Designing a minibinder against DNA polymerase-3 subunit epsilon

The target is the epsilon subunit of DNA polymerase III from Nocardioides, or possibly one domain of it.

Target sequence: MDWREADLLVLDFEATGADPRTARPLSVGWVGVVGGRVRAAECGYAVVRHHDPVPVAALAVHGLTPDVVAAGRPVEEVRGELAPMLEGRVLVAHHAPLEVALLRGWGLRPDAVLDTLALLRRLDERAGRPRADVTLAGAARRLGVPAARSHHAFGDAWTTALLLLGLAGDLEAERGTVSLDDLLRLGRA

The starting binder has 63 residues: MKEKVLEKELELKFEGYTFKIVFDKDGDNNDWFLDFLKEIVKLNIDITLTLFEKLKEEEEKEK

Here is the predicted structure of the unmutated complex.
């Protein structure tokens, strides 16, 4: 099927750390994409309630203070909102193993995953740029994706969504057609 | 009776890309998302936003 026929849910978590085995979610941002267009009604942001200490290094990056995360939404409420939106959609994330691990901790398993970091790395390697910056911010700058507030879960989910749309559009301009399977294969983490 | 559905489409043009954003008529997220887009415009000197109103083809009018 053409990639635009797929329903996508782009997720970004800010978490207590980067290790998927131990990280706990602190906030989540999401962007729904249908027909190759962002749907504002399917976008959102939530601070996830968290009572344990947050590492100082993580706080310096995302700015989610203990008081803010203690006042966040209960995990079960945020999970209940995201679960139906994830059904029948491809999960999209930049460095998706973390997002997949955090969702798994909530009992949620996406049917298919598209990792934009993996996609970008494979496209860069094919273009003779194996050392190009594949961080979300670096990739956004290289492709001319508009800057958003960094290290904010919605800003990063938004940037990831636009990065994917730009990469898919660029690939389509080169090849004429791009299937969802093409993107899933190139975006396998 | 057929249901009238109105979509509003906004185009975000930047560095040769065109990104499309769809809003439901009177959607709960509309104000929040528009505030986010205003922040995007403030951060990005070369952005152009274009709002399009759309009616879905399921509406019929009598003459």
């Amino acid at each position: 099927m053409d990639w635009r026929e797929a329903d996508l849910l782009v997720l970004d978590f800010e978490a207590t750390g980067a290790d998927p085995r131990t990280a706990r979610p602190l906030s989540v941002g999401w962007v729904g994409v249908v027909g190759g267009r962002v749907r504002a009604a399917e976008c959102g942001y939530a601070v996830v309630r968290h009572h344990d200490p947050v590492p100082v290094a993580a706080l310096a990056v995302h700015g989610l203070t203990p008081d803010v995360v203690a006042a966040g939404r209960p995990v079960e409420e945020v999970r209940g909102e995201l679960a139906p939106m994830l059904e029948g959609r491809v999960l999209v994330a930049h460095h998706a193993p973390l997002e997949v691990a955090l969702l798994r901790g909530w009992g949620l398993r996406p049917d298919a995953v598209l990792d934009t970091l993996a996609l970008l790395r494979r496209l860069d390697e094919r273009a003779g740029r194996p050392r190009a910056d594949v961080t979300l911010a670096g990739a956004a700058r290289r492709l001319g994706v508009p800057a958003a507030r960094s290290h904010h879960a919605f800003g990063d989910a938004w940037t990831t969504a636009l990065l994917l749309l730009g990469l898919a559009g660029d690939l389509e301009a080169e090849r004429g057609t791009v299937s969802l399977d093409d993107l899933l294969r190139l975006g396998r983490a | 009776m057929k249901e009238k559905v109105l979509e509003k489409e906004l185009e975000l043009k930047f560095e040769g890309y065109t990104f499309k954003i769809v809003f439901d008529k009177d959607g709960d997220n509309n104000d929040w998302f528009l505030d986010f887009l205003k922040e995007i415009v403030k951060l990005n000197i070369d952005i152009t936003l274009t709002l399009f109103e759309k009616l879905k083809e399921e509406e019929e009018k009598e003459k």

The target site combines an exposed strand (Arg37 to Arg39), the loop after it, a helical surface carrying Phe154, Trp158 and Leu162, and a loop from Gly144 to Arg149. The binder's second strand pairs with the target's strand through backbone hydrogen bonds, while its helix lies against Phe154 and Trp158.

All structures and verdicts on binding here come from computation, not measurement. Each mutant is made from, and compared with, the current lead, which at first is the starting binder.

1. The mutant p.Leu37Trp scores far below the current lead. Leu37, in the binder's helix, rests against target Trp158. With tryptophan there, the model finds no reliable way to dock the binder, so new contacts cannot be read. A double ring may be too large for the space leucine fills.

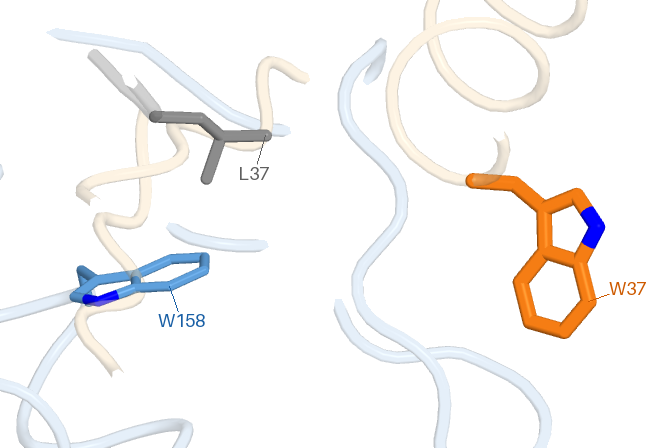
Binder p.Leu37Trp overlaid on the earlier pose beside target Trp158, with the old side chain gray, the new one orange and target residues blue. Each close-up shows one of several predicted models, with close polar atoms joined by dashes; the text goes by what most predictions agree on, which may be fewer bonds.

2. At the same position, p.Leu37Tyr is predicted to impair binding severely. Again the leucine contact with target Trp158 gives way to an uncertain placement of the whole binder. Both aromatic replacements fare alike, which suggests that this spot suits a compact aliphatic side chain.

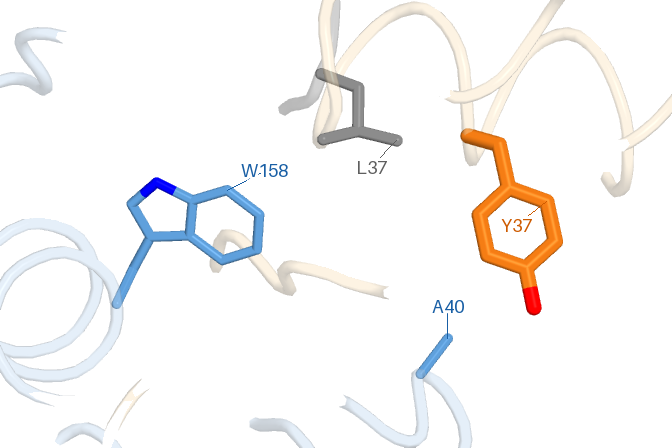
Binder p.Leu37Tyr overlaid on the earlier pose, with target Ala40 and Trp158.

3. With p.Phe19Ala, the modelled interaction stays about the same. Phe19, on the binder's second strand, covers target Leu162 and Leu165, which alanine hardly reaches. Binder Phe14 picks up a contact with Leu162, perhaps making up for the missing ring. The lead keeps Phe19.

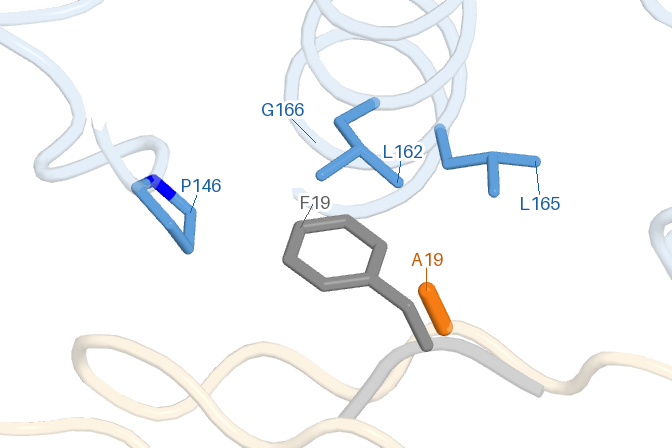
Binder p.Phe19Ala, with target Pro146, Leu162, Leu165 and Gly166.

4. The mutation p.Phe14Trp makes the modelled interaction weaker. Phe14, on the binder's first strand, lies over target Gly144, Val145 and Pro146. Tryptophan keeps the last two, hydrogen-bonds to the Gly144 backbone and reaches Leu162. Other contacts rearrange: binder Phe19 and Phe36 gain partners, but Leu12, Tyr17 and Leu43 lose target Pro146, Leu143 and Ala148, respectively. The larger ring may disturb its neighbors more than its hydrogen bond repays.

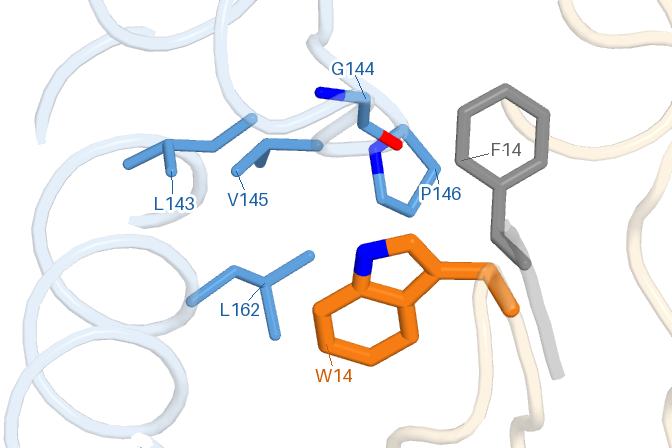
Binder p.Phe14Trp, with target Leu143 to Pro146 and Leu162.

5. Next, p.Asp24Pro scores far below the lead. Asp24, on the binder's second strand, forms a salt bridge with target Arg39; the proline mutant has no trustworthy docked arrangement. Proline removes the charge, lacks a backbone NH and restricts strand geometry, and this mutant cannot separate those effects.

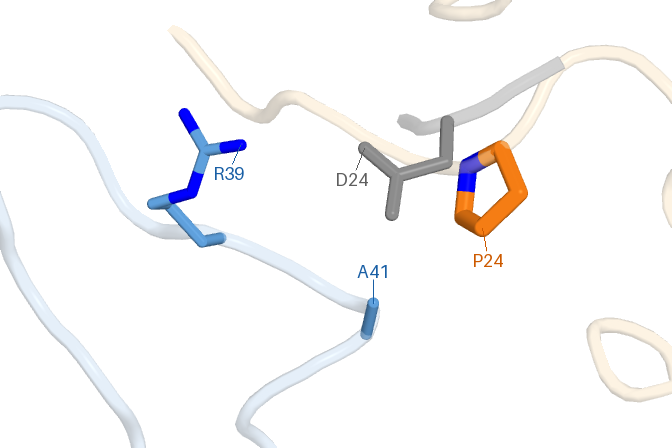
Binder p.Asp24Pro, with target Arg39 and Ala41.

6. For p.Glu9Ala, the modelled interaction gets much weaker. Glu9, on the binder's first strand, pairs with the positive charge of target Arg37, whereas alanine makes no lasting contact. The binder shifts and loses contacts with target Leu143, Gly144 and Ala148. The salt bridge therefore seems to help position the whole binder.

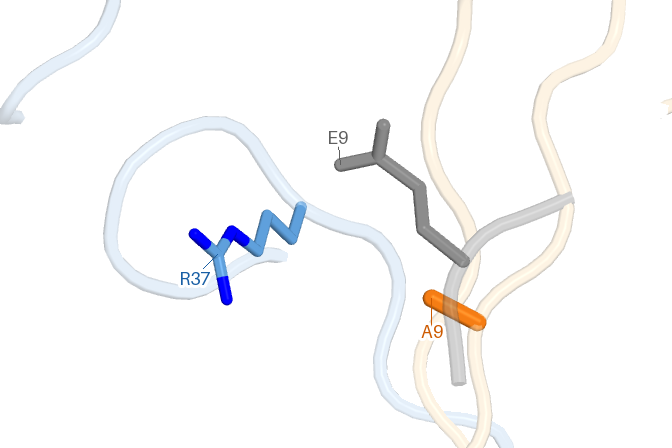
Binder p.Glu9Ala, with target Arg37.

7. The mutation p.Glu7Leu is predicted to impair binding greatly. Glu7, on the same binder strand, also forms a salt bridge with target Arg37, and leucine finds no stable partner. Among other rearrangements, binder Tyr17 trades its packing against target Leu143 and Asp170 for Gly169. The likely lesson is that Arg37 favors having both acidic partners.

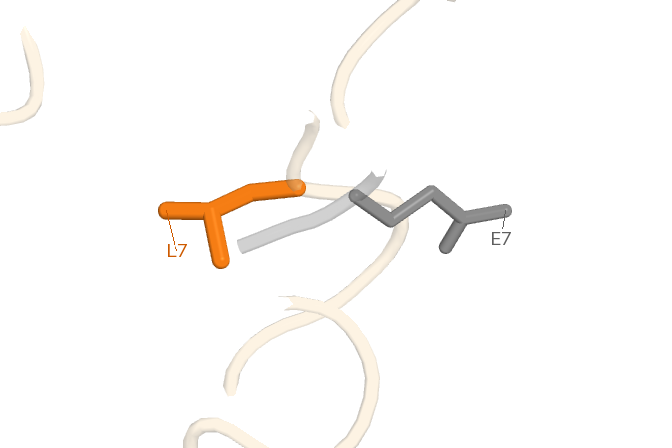
Binder p.Glu7Leu, with the old binder overlaid on the new pose and no target residue near enough to draw.

8. With p.Lys20Tyr, the modelled interaction gets stronger. Lys20, on the binder's second strand, lies against target Arg37 and shares a backbone hydrogen bond with Val38. Tyrosine preserves both contacts while replacing a positive charge with a ring, a plausibly better neighbor for arginine. Elsewhere, binder Tyr17, Phe36 and Ile40 gain target Gly144, Ala148 and Trp158, respectively, although Asn44 loses its packing against Ala147. This mutant becomes the current lead.

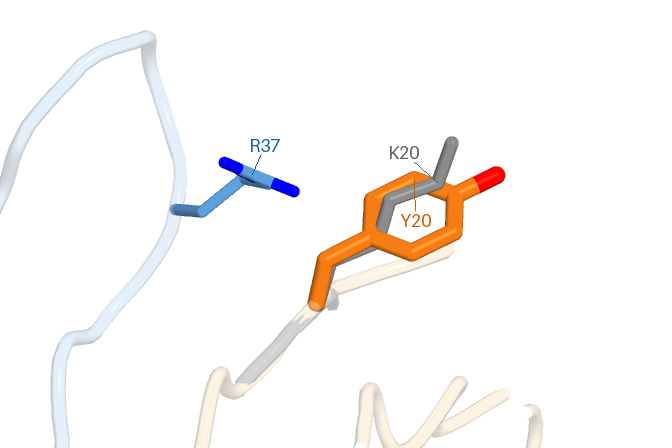
Binder p.Lys20Tyr, with target Arg37.

9. The mutant p.Lys13Glu scores below the new lead. Neither lysine nor glutamate at this position on the binder's first strand keeps a contact with the target. However, binder Glu7 loses its salt bridge with target Arg37, and binder Lys54 comes near that like charge. These changes could account for the drop, but the contacts do not show how the mutation causes them.

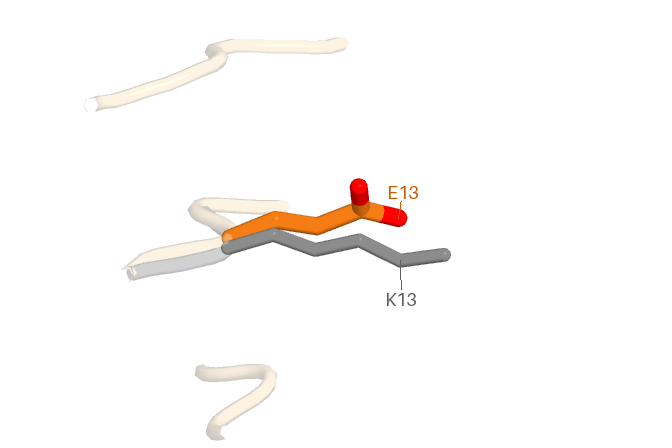
Binder p.Lys13Glu, with no target residue near enough to draw.

10. Introducing p.Asn44Ile is predicted to impair binding sharply. Asn44, in the loop after the binder's helix, sits against target Pro146 and hydrogen-bonds to the Ala147 backbone. Isoleucine's side chain cannot form that bond and only grazes Pro146. Contacts with target Gly144 and Ala148 also disappear, despite a new salt bridge from binder Glu7 to target Arg39. The exposed backbone here appears to need a polar partner.

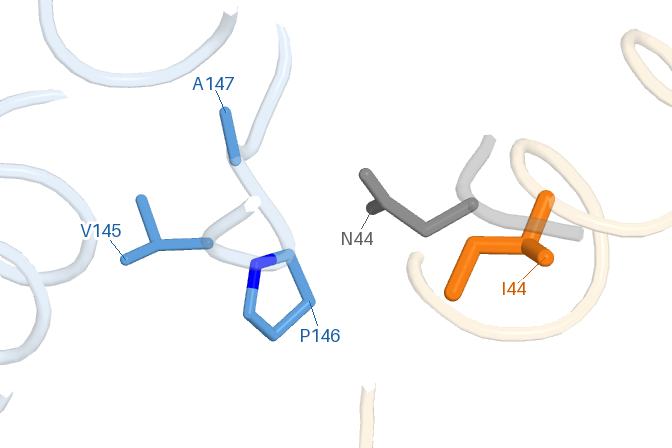
Binder p.Asn44Ile, with target Val145, Pro146 and Ala147.

11. The mutant p.Gly27His scores above the lead. Gly27, in the loop before the binder's helix, has no persistent target contact, while histidine rests against target Ala41. The ring probably helps by extending the interface at its edge. This mutant, which also carries Tyr20, becomes the current lead.

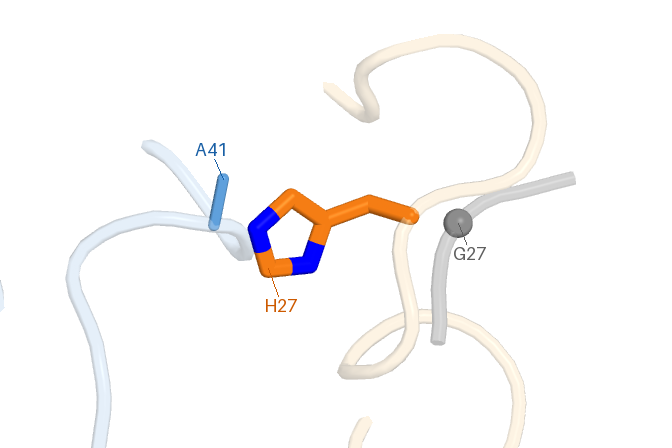
Binder p.Gly27His, with target Ala41.

12. Predicted binding is essentially unchanged by p.Asn44His. Like asparagine, histidine in this binder loop touches target Pro146 and hydrogen-bonds to the Ala147 backbone. It adds packing against Ala147, while binder Glu39 loses a salt bridge with target Arg149. Together with the isoleucine mutant, this suggests that the hydrogen bond matters more than the exact side chain. Asn44 stays.

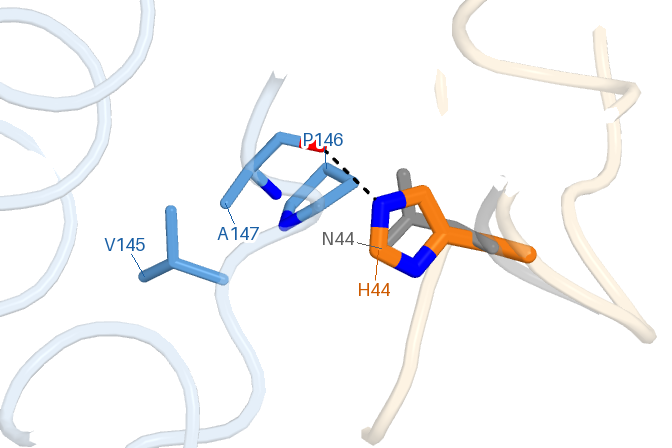
Binder p.Asn44His, with target Val145, Pro146 and Ala147.

13. The mutant p.Tyr17His scores about level with the lead. Tyr17, on the binder's second strand, contacts target Leu143, Gly144, Gly166 and Asp170, and hydrogen-bonds to Asp170. Histidine keeps that bond and the Gly166 contact, and exchanges packing on Leu143 and Gly144 for hydrogen bonds to their backbone. Either polar ring seems to serve, and Tyr17 is retained.

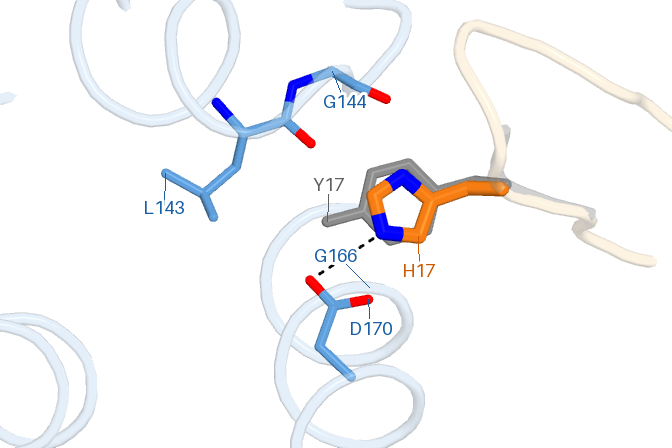
Binder p.Tyr17His, with target Leu143, Gly144, Gly166 and Asp170.

14. With p.Phe23Trp, the modelled interaction gets weaker. Both rings at this position on the binder's second strand lie against target Ala40, so the added bulk brings no new partner. Meanwhile, binder Phe33 loses its contact with target Val38, possibly because tryptophan crowds the packing between strand and helix.

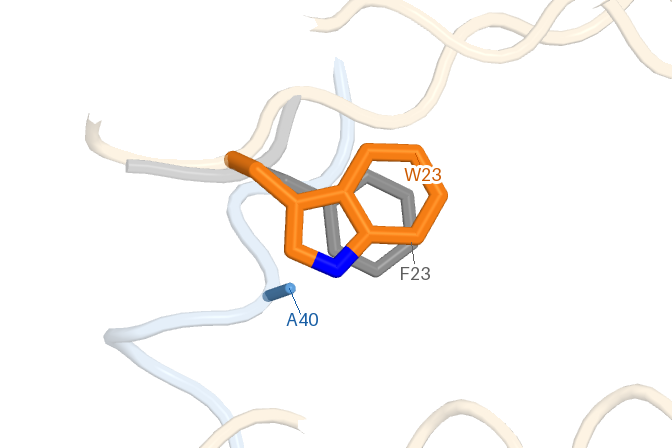
Binder p.Phe23Trp, with target Ala40.

15. The mutation p.Phe14Tyr makes no appreciable difference to predicted binding. Tyrosine covers target Gly144, Val145 and Pro146 just as phenylalanine does. Given the tryptophan result, this position appears to accept an added hydroxyl more readily than a second ring. Phe14 is kept.

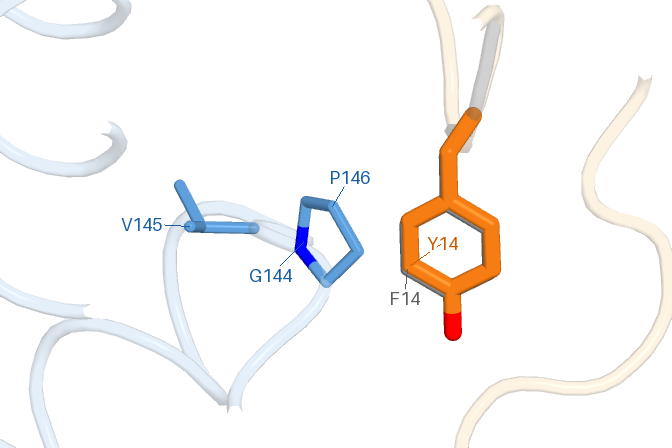
Binder p.Phe14Tyr, with target Gly144, Val145 and Pro146.

The best design overall carries p.Lys20Tyr and p.Gly27His. It scores far above the starting binder, and its interface is predicted with confidence.

Final sequence: MKEKVLEKELELKFEGYTFYIVFDKDHDNNDWFLDFLKEIVKLNIDITLTLFEKLKEEEEKEK

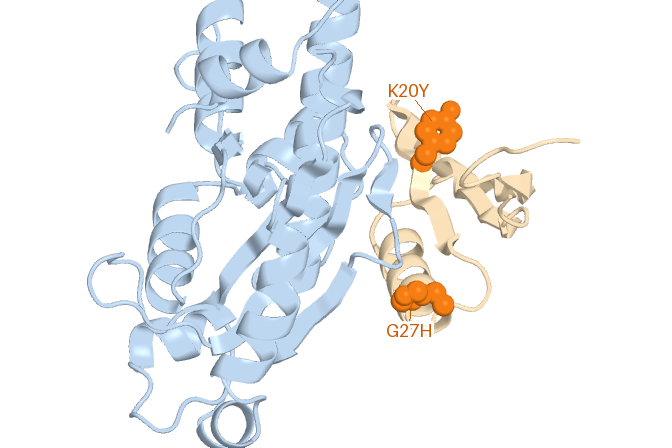
The final complex, with the target pale blue, the binder pale orange and the side chains changed by p.Lys20Tyr and p.Gly27His as orange spheres.

For this target, the predictions favor a binder strand paired with target Val38 and Ala40, supported by acidic side chains: binder Glu7 and Glu9 for target Arg37, and probably Asp24 for Arg39. Beside Arg37, they prefer tyrosine to lysine at binder position 20, and histidine at position 27 adds a contact with target Ala41.

On the hydrophobic surface, they favor leucine at binder position 37 against target Trp158, and single aromatic rings at positions 14 and 23. Position 44 is best served by a hydrogen-bond donor for the target Ala147 backbone, and position 17 accepts tyrosine or histidine facing target Asp170. Position 19 tolerates alanine. The changes they disfavor are aromatics at 37, tryptophan at 14 or 23, proline at 24, isoleucine at 44, glutamate at 13, and loss of either acid facing Arg37.